# Fitting a minibinder to the surface of a GNAT acetyltransferase

The surface this binder covers is a patch of strands and loops, rich in small and nonpolar side chains, with an arginine in one loop. It belongs to the target, a GNAT family acetyltransferase from Actinomycetes.

Target sequence: MTTFEVFDVYADDDATMQELRGLLARCSEATLRSRCHGGTPGAARLLLEALPSRADQLTVAAWTEQSMVGVASMLYDAGGIEIAVLVEDAWQRHGAGTALAARLAEEAARDGVLAVTASVGTTNTAGIGLLRKVFPALALAAPRGGLITAVCPVVTGAGR

The binder has 83 residues and meets this patch with four strands.

Starting binder sequence: GWELIEFDLSKKQKEALEKHGVEVPEDNPARAIILINKDNPKQVIPVIEYEDKDGNIKLKFPGKTEEENKKYGDILMEMLKQN

Predicted complex (target, then binder):
């Protein structure tokens, strides 16, 4: 079983930022489109590269011993928290996405957050499965505009 | 388990939400999404989903505490009964 270490991404860490650029370059167009819900691959890479510089977001990355293989973010917007996860194609379905989402769930719980949300394409069954695994109380609203809103209650550990 | 209840918000219902301090663009599509923990009914999570001026889907959590969540959940459930 492959184990992934998850660490915060800081925009002033040049070595880590180079690894992020490498990760984004290795992602297929389909992977980038699924994370950014459209747009060009170049635009998606620029957007994702800029996330660690934003004060209103937490950005975390998943590492093997050799490289950064995934990135996830947690954004405050309109009184809520939105999360998103990206894992490079070669490392998908190896547990990296779960490790990233679990770290965000821990942060949300530590901060007293009652629920997080995600926007997932209607055909992104892998993304929905990942969210359901990490957030067992996940509820899906009816699709609108090709997207499904997932509302994920954050379960505080004791008493489960 | 958690139960999800959802319904589209009418213009009048958006106006009523604004009177309770929840800003929702009146001319844009919006819906209420309410999660209720059937095993602990004090745990209610009301969410307002709406389109902004550019057509982007936005989410708003009107409550920040369990008490506020219950309050806004009750308001939304009453609106649903009147539909």

Nothing here is measured at the bench; structures and effects on binding are all computed. Each round makes substitutions in the parent, the best binder so far, and is judged against it.

## The first strand and the arginine loop

Round 1 tries Leu4→Met/Glu6→Asp. Binder Leu4 rests on target Ala139, while Glu6 touches target Ala141 and hydrogen-bonds to the backbone of Ala142. Does the variant show enhanced predicted affinity over the parent?

Result: No, diminished. The complex cannot be modelled reliably, so the new contacts are unknown. Aspartate may be too short to reach the backbone, but either substitution could be responsible.

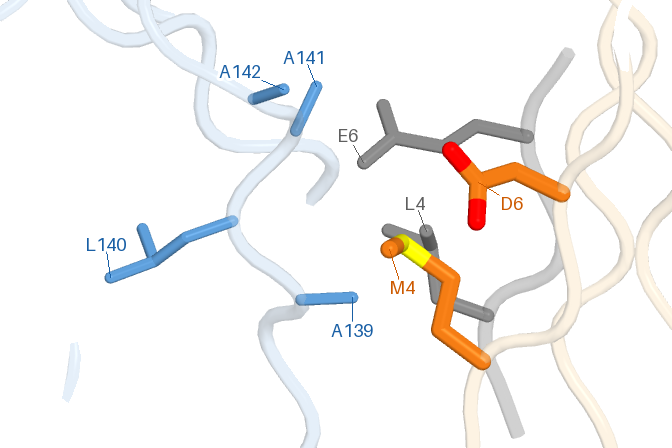
Leu4→Met/Glu6→Asp, with old side chains in gray, new ones in orange, and target Ala139, Leu140, Ala141 and Ala142 in blue. The close-ups each come from a single predicted structure, whose polar contacts are dashed; the text counts only contacts that most of the models share.

Round 2 makes Glu6→Gln, at the same contact with target Ala141 and Ala142. Up, down or flat: where does predicted binding go?

Result: Up, and this variant becomes the parent. Gln6 keeps the backbone hydrogen bond and now lies against Ala142 instead of Ala141. Glutamine has glutamate's reach without its charge, which probably suits these alanines better.

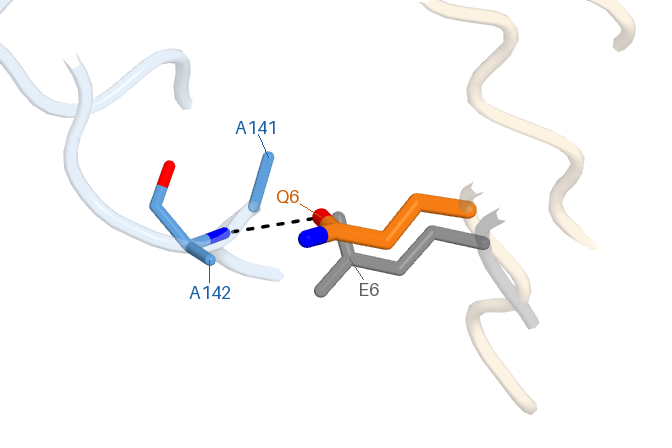
Glu6→Gln beside target Ala141 and Ala142.

## The target's strands and their borders

Round 3 brings Glu49→Gln/Leu59→Tyr. Binder Glu49 forms a salt bridge with target Arg144 and a hydrogen bond with Thr149; binder Leu59 sits against target Thr117 and Thr149. If the binder carried both, would its predicted binding get stronger?

Result: No, it would weaken instead. No dependable structure of the complex emerges. Glutamine cannot form a salt bridge, and tyrosine may crowd the threonines, but their effects cannot be separated.

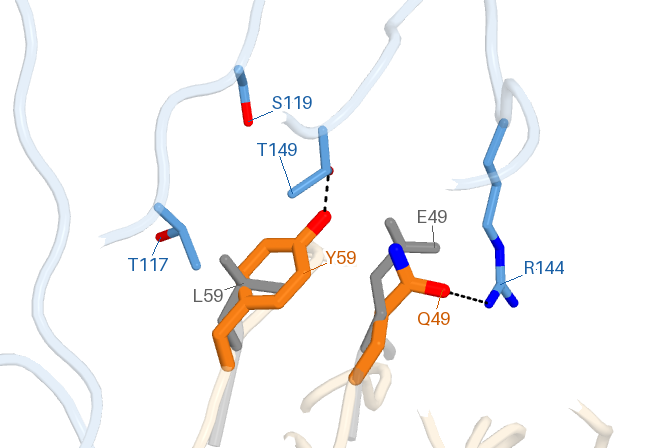
Glu49→Gln/Leu59→Tyr with target Thr117, Ser119, Arg144 and Thr149.

Round 4 turns to binder Leu35, which nestles against target Ala139, Val151 and Pro153. What does Leu35→Tyr do to binding?

Result: It greatly weakens predicted binding, and the binder's placement becomes uncertain. This nonpolar cluster likely has little room for an aromatic ring tipped with a hydroxyl.

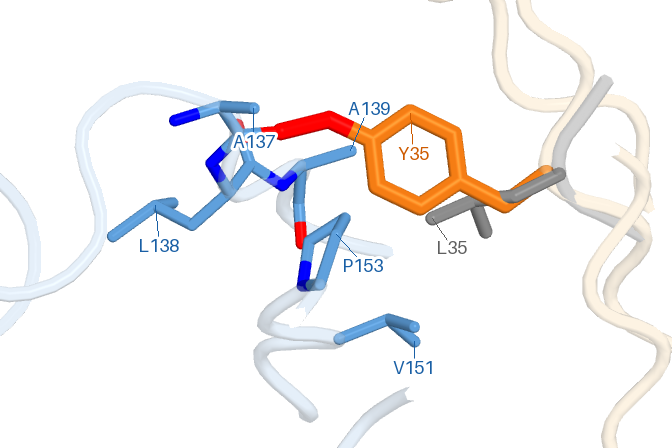
Leu35→Tyr among target Ala137, Ala139, Val151 and Pro153.

Round 5 makes Asp8→Glu, lengthening a binder residue that forms a salt bridge with target Arg144. Is predicted affinity enhanced?

Result: No, comparable, and the parent keeps Asp8. Glu8 makes the same salt bridge, perhaps because a flexible arginine can meet an acid of either length.

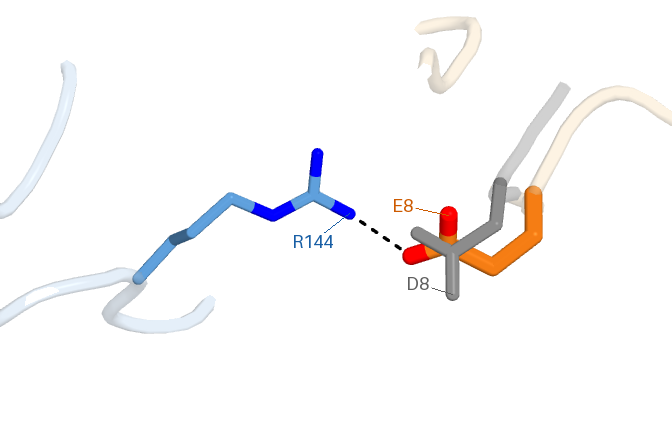
Asp8→Glu with target Arg144.

Round 6 pairs Ala30→Leu/Leu35→Arg. Binder Ala30 only grazes target Arg144, while Leu35 occupies the target's Ala139, Val151 and Pro153 cluster. Does modelled binding go up, go down or stay flat?

Result: Down, by a wide margin, with no trustworthy arrangement to inspect. A charge would plausibly be costly in that cluster, and arginine, like tyrosine, is larger and more polar than leucine. Leu30 may contribute too.

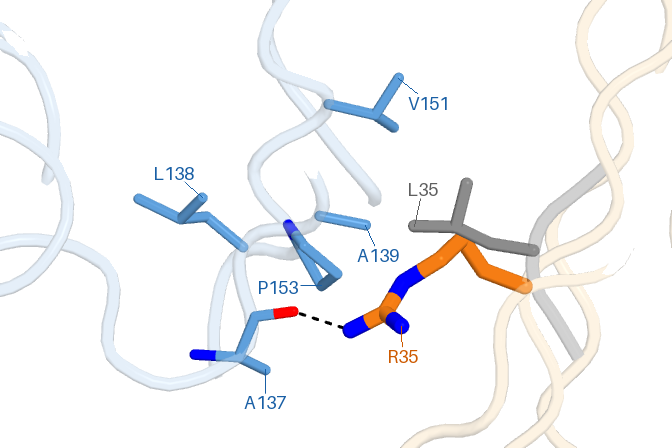
Leu35→Arg among target Ala137, Ala139, Val151 and Pro153.

Round 7 combines Ala30→Leu/Lys64→Arg. Binder Ala30 brushes target Arg144, and Lys64, in a binder loop, just reaches target Gly79. With these substitutions, would binding be expected to strengthen?

Result: No, it would be expected to weaken sharply. The modelled complex is unreliable, and such light original contacts do not explain the loss. Leu30 appears in this setback and the previous one, hinting that bulk there is unwelcome without proving it.

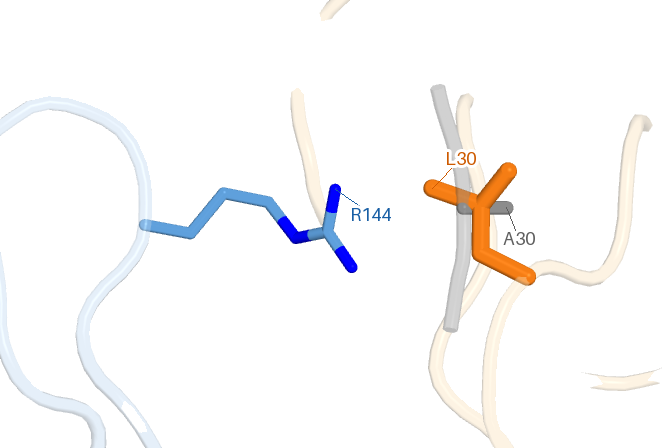
Ala30→Leu near target Arg144.

## The binder's third and fourth strands

Round 8 tries Phe61→Leu/Lys64→Arg. Binder Phe61 covers target Gly79, Gly80, Ala115 and Thr117, and Lys64 skims Gly79. What does the pair do to binding?

Result: It greatly strengthens predicted binding, and both substitutions enter the parent. Leu61 still touches Gly80, Ala115 and Thr117, and its backbone now hydrogen-bonds to that of Gly79. Arg64 only brushes target Asp77, Ala78 and Leu114. Binder Ile57 gains contact with target Leu147, and binder Lys60 with Gly79. The smaller leucine may let the fourth strand settle closer, although neither substitution is tested alone.

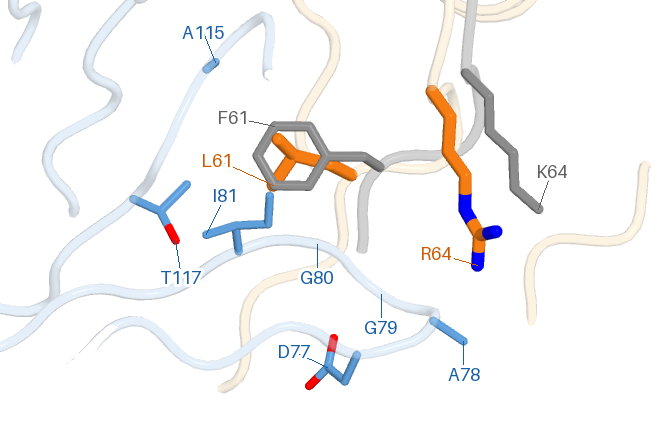
Phe61→Leu/Lys64→Arg with target Asp77 through Ile81, Ala115 and Thr117.

Round 9 makes Ile45→Phe/Glu49→Arg. In the parent, Ile45 touches target Ala115, and Glu49 pairs with target Arg144 and Thr149. Does this variant show enhanced computed affinity?

Result: No, diminished. Phe45 adds target Leu114 and Pro153 to its contacts, and Arg49 hydrogen-bonds to Thr149 and the backbone of target Ala142. Binder Glu51 now forms a salt bridge with Arg144, which binder Ile57 also touches. However, binder Gln6 loses its packing and Arg31 its hydrogen bond at Ala142, and binder Leu4 parts from target Leu140. Reversing the charge beside Arg144 may outweigh the gains, though Phe45 could share the blame.

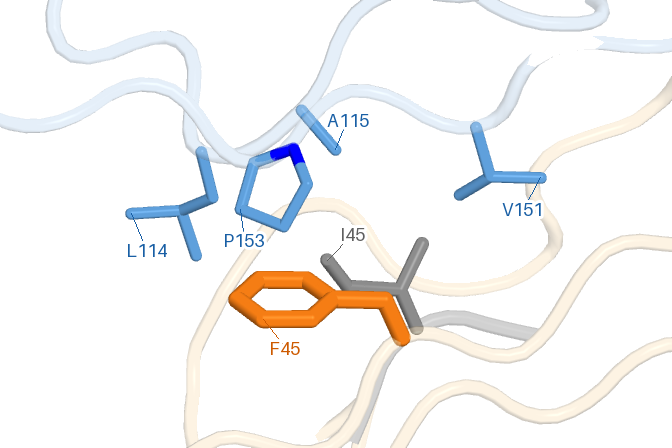
Ile45→Phe with target Leu114, Ala115, Val151 and Pro153.

Round 10 returns to binder Leu59, lying on target Thr117 and Thr149. If the binder carried Leu59→Val, would its predicted binding get stronger?

Result: Yes, much stronger, and Val59 joins the parent. It touches the same threonines, while binder Leu4 loses target Leu140, so the contacts do not explain the gain. Valine is compact and favors strands, which may improve the fit; that would agree with the loss seen when tyrosine is part of a pair here.

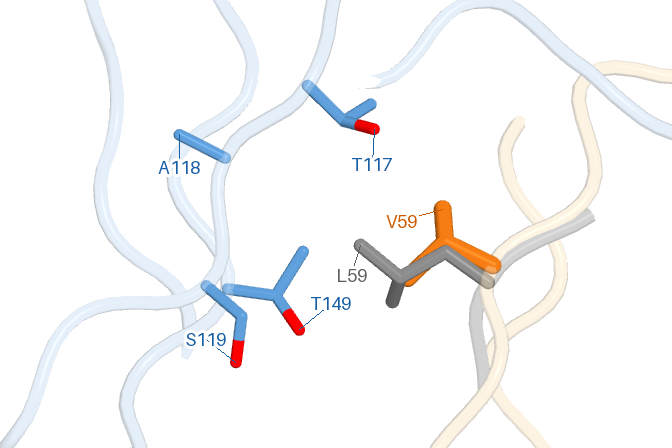
Leu59→Val with target Thr117, Ala118, Ser119 and Thr149.

## Around target Arg144 and across the sheet

Round 11 concerns binder Arg31, which hydrogen-bonds to the backbone of target Ala142 and lies against Arg144 despite their like charges. What does Arg31→Lys do to binding?

Result: It weakens predicted binding. Lys31 keeps the hydrogen bond but leaves Arg144, which gains a salt bridge with binder Glu51. Arginines can stack their flat ends together, and their contact here may be worth more than the repulsion costs.

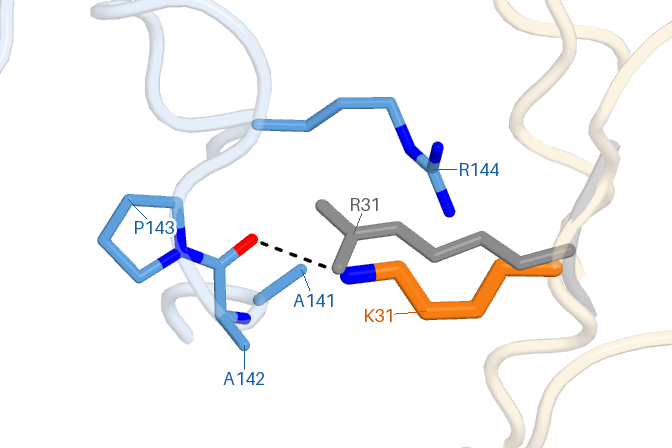
Arg31→Lys beside target Ala141, Ala142, Pro143 and Arg144.

Round 12 brings Ile57→Phe/Leu61→Ile. Binder Ile57 touches target Leu147, while Leu61 hydrogen-bonds to target Gly79 and covers Gly80, Ala115 and Thr117. Is modelled affinity enhanced over the parent?

Result: No, diminished. Phe57 meets target Arg144 instead of Leu147, and Ile61 keeps the backbone bond but loses Gly80. Binder Glu49 loses its salt bridge, and binder Trp2 its contact with target Ala137. The ring may disturb Arg144, or isoleucine's branching may fit the glycines less well.

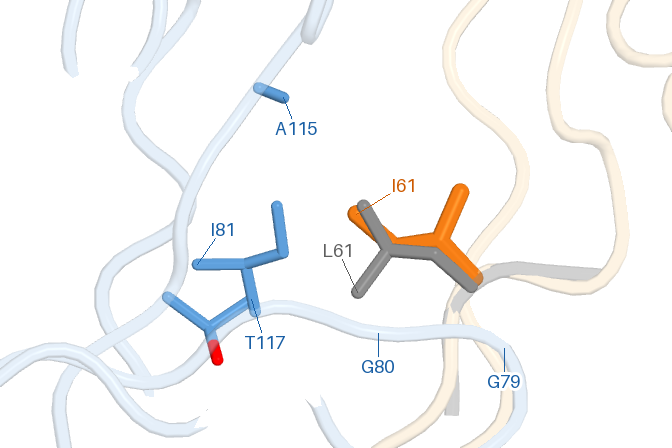
Leu61→Ile with target Gly79, Gly80, Ile81, Ala115 and Thr117.

Round 13 makes Trp2→Phe, where the binder rests on target Ala137 and Pro153. Up, down or flat for predicted binding?

Result: Flat, so the parent keeps Trp2. Phe2 reaches both residues, suggesting that the smaller aromatic side chain is enough.

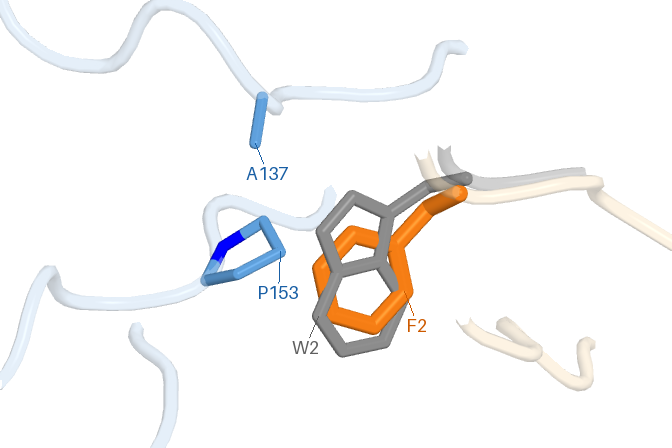
Trp2→Phe with target Ala137 and Pro153.

Round 14 tries Leu4→Pro/Arg64→Gln. Binder Leu4 lies against target Ala139, and Arg64 now just grazes target Leu114. Would this pair make computed binding stronger?

Result: No, it would weaken greatly. Pro4 still touches Ala139 and Gln64 brushes target Gly79 and Leu114, but binder Ile57 loses target Leu147. Proline lacks the backbone NH used in strand pairing, making it the likelier cause, though it is not tested alone.

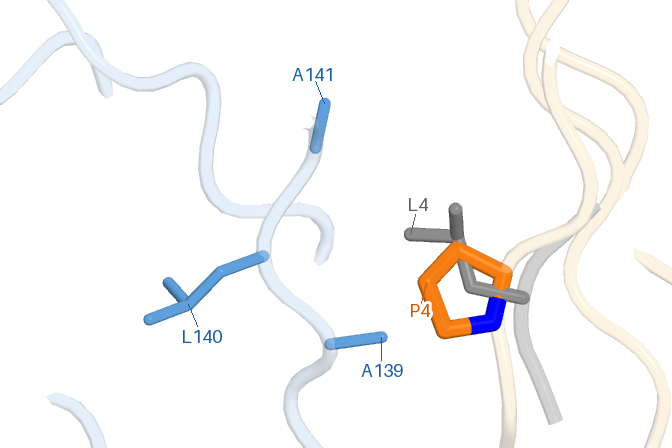
Leu4→Pro beside target Ala139, Leu140 and Ala141.

Round 15 revisits binder Glu49, with its salt bridge to target Arg144 and hydrogen bond to Thr149. What does Glu49→Leu do to binding?

Result: It sharply weakens predicted binding. Leu49 rests on Thr149 but makes neither polar interaction. Binder Arg31 stops packing against Arg144, and binder Ile57 leaves target Leu147. A new salt bridge from binder Glu51 to Arg144 apparently cannot compensate. Together with the glutamine and arginine variants, this suggests that the acid belongs at position 49.

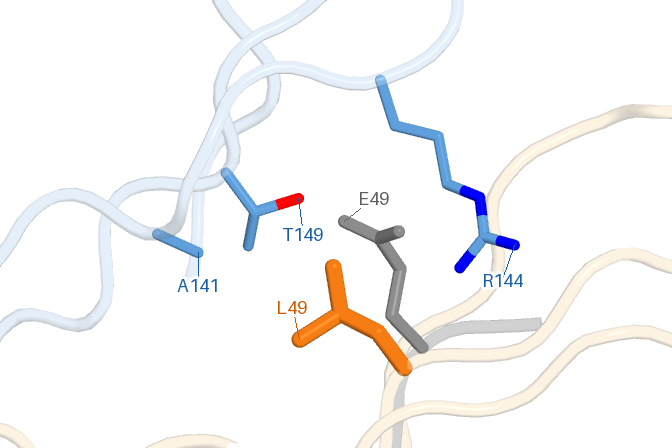
Glu49→Leu with target Ala141, Arg144 and Thr149.

Round 16 makes Ala30→Asp/Ile57→Glu. Binder Ala30 scarcely reaches target Arg144, and Ile57 leans on target Leu147. Is predicted binding up, down or flat?

Result: Down, steeply, although both new acids form salt bridges with Arg144. That arginine already has binder Glu49 as a partner, so extra acids may repel one another while giving up the nonpolar contact with Leu147. Their separate costs are unknown.

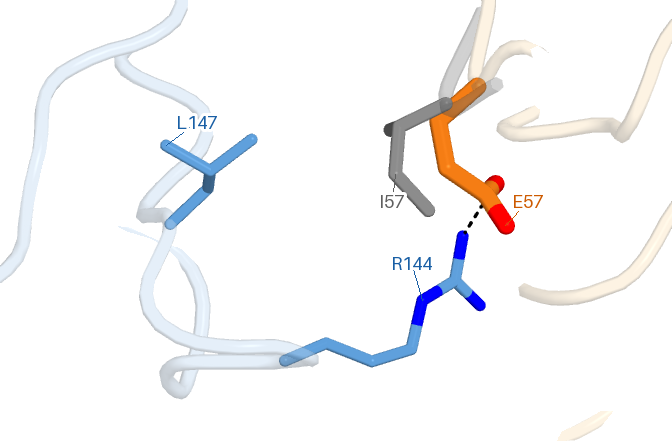
Ile57→Glu with target Arg144 and Leu147.

## The whole interface

The best design is the parent from round 10, carrying Glu6→Gln/Leu59→Val/Phe61→Leu/Lys64→Arg. It is predicted to bind far better than the start, and its interface is modelled with confidence.

Final binder sequence: GWELIQFDLSKKQKEALEKHGVEVPEDNPARAIILINKDNPKQVIPVIEYEDKDGNIKVKLPGRTEEENKKYGDILMEMLKQN

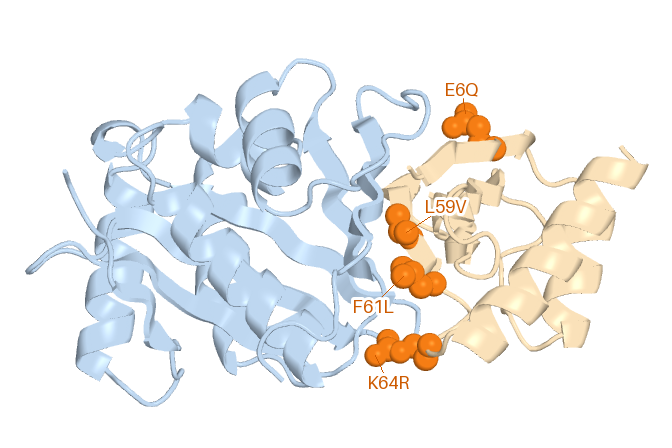
The final complex, with the target in pale blue, the binder in pale orange, and side chains that differ from the start as orange spheres.

What, then, does this target want? The predictions favor compact nonpolar side chains over its strands: binder Leu35 against target Val151 and Pro153, Val59 on the target's two threonines, and Leu61 beside its glycines, a gain seen together with Arg64. Binder Leu4, Ile33, Ile45, Val47 and Ile57 complete this face, with either tryptophan or phenylalanine at position 2.

At the target's Ala142 to Arg144 loop, they favor polar binder partners: neutral Gln6, arginine over lysine at 31, and especially Glu49. Either acid serves at position 8.

They disfavor large polar side chains at binder position 35 and removal of the acid at 49. On the weaker evidence of paired substitutions, they also argue against proline in the first strand, leucine at 30, aromatic rings at 45, 57 or 59, and more acids crowded around target Arg144.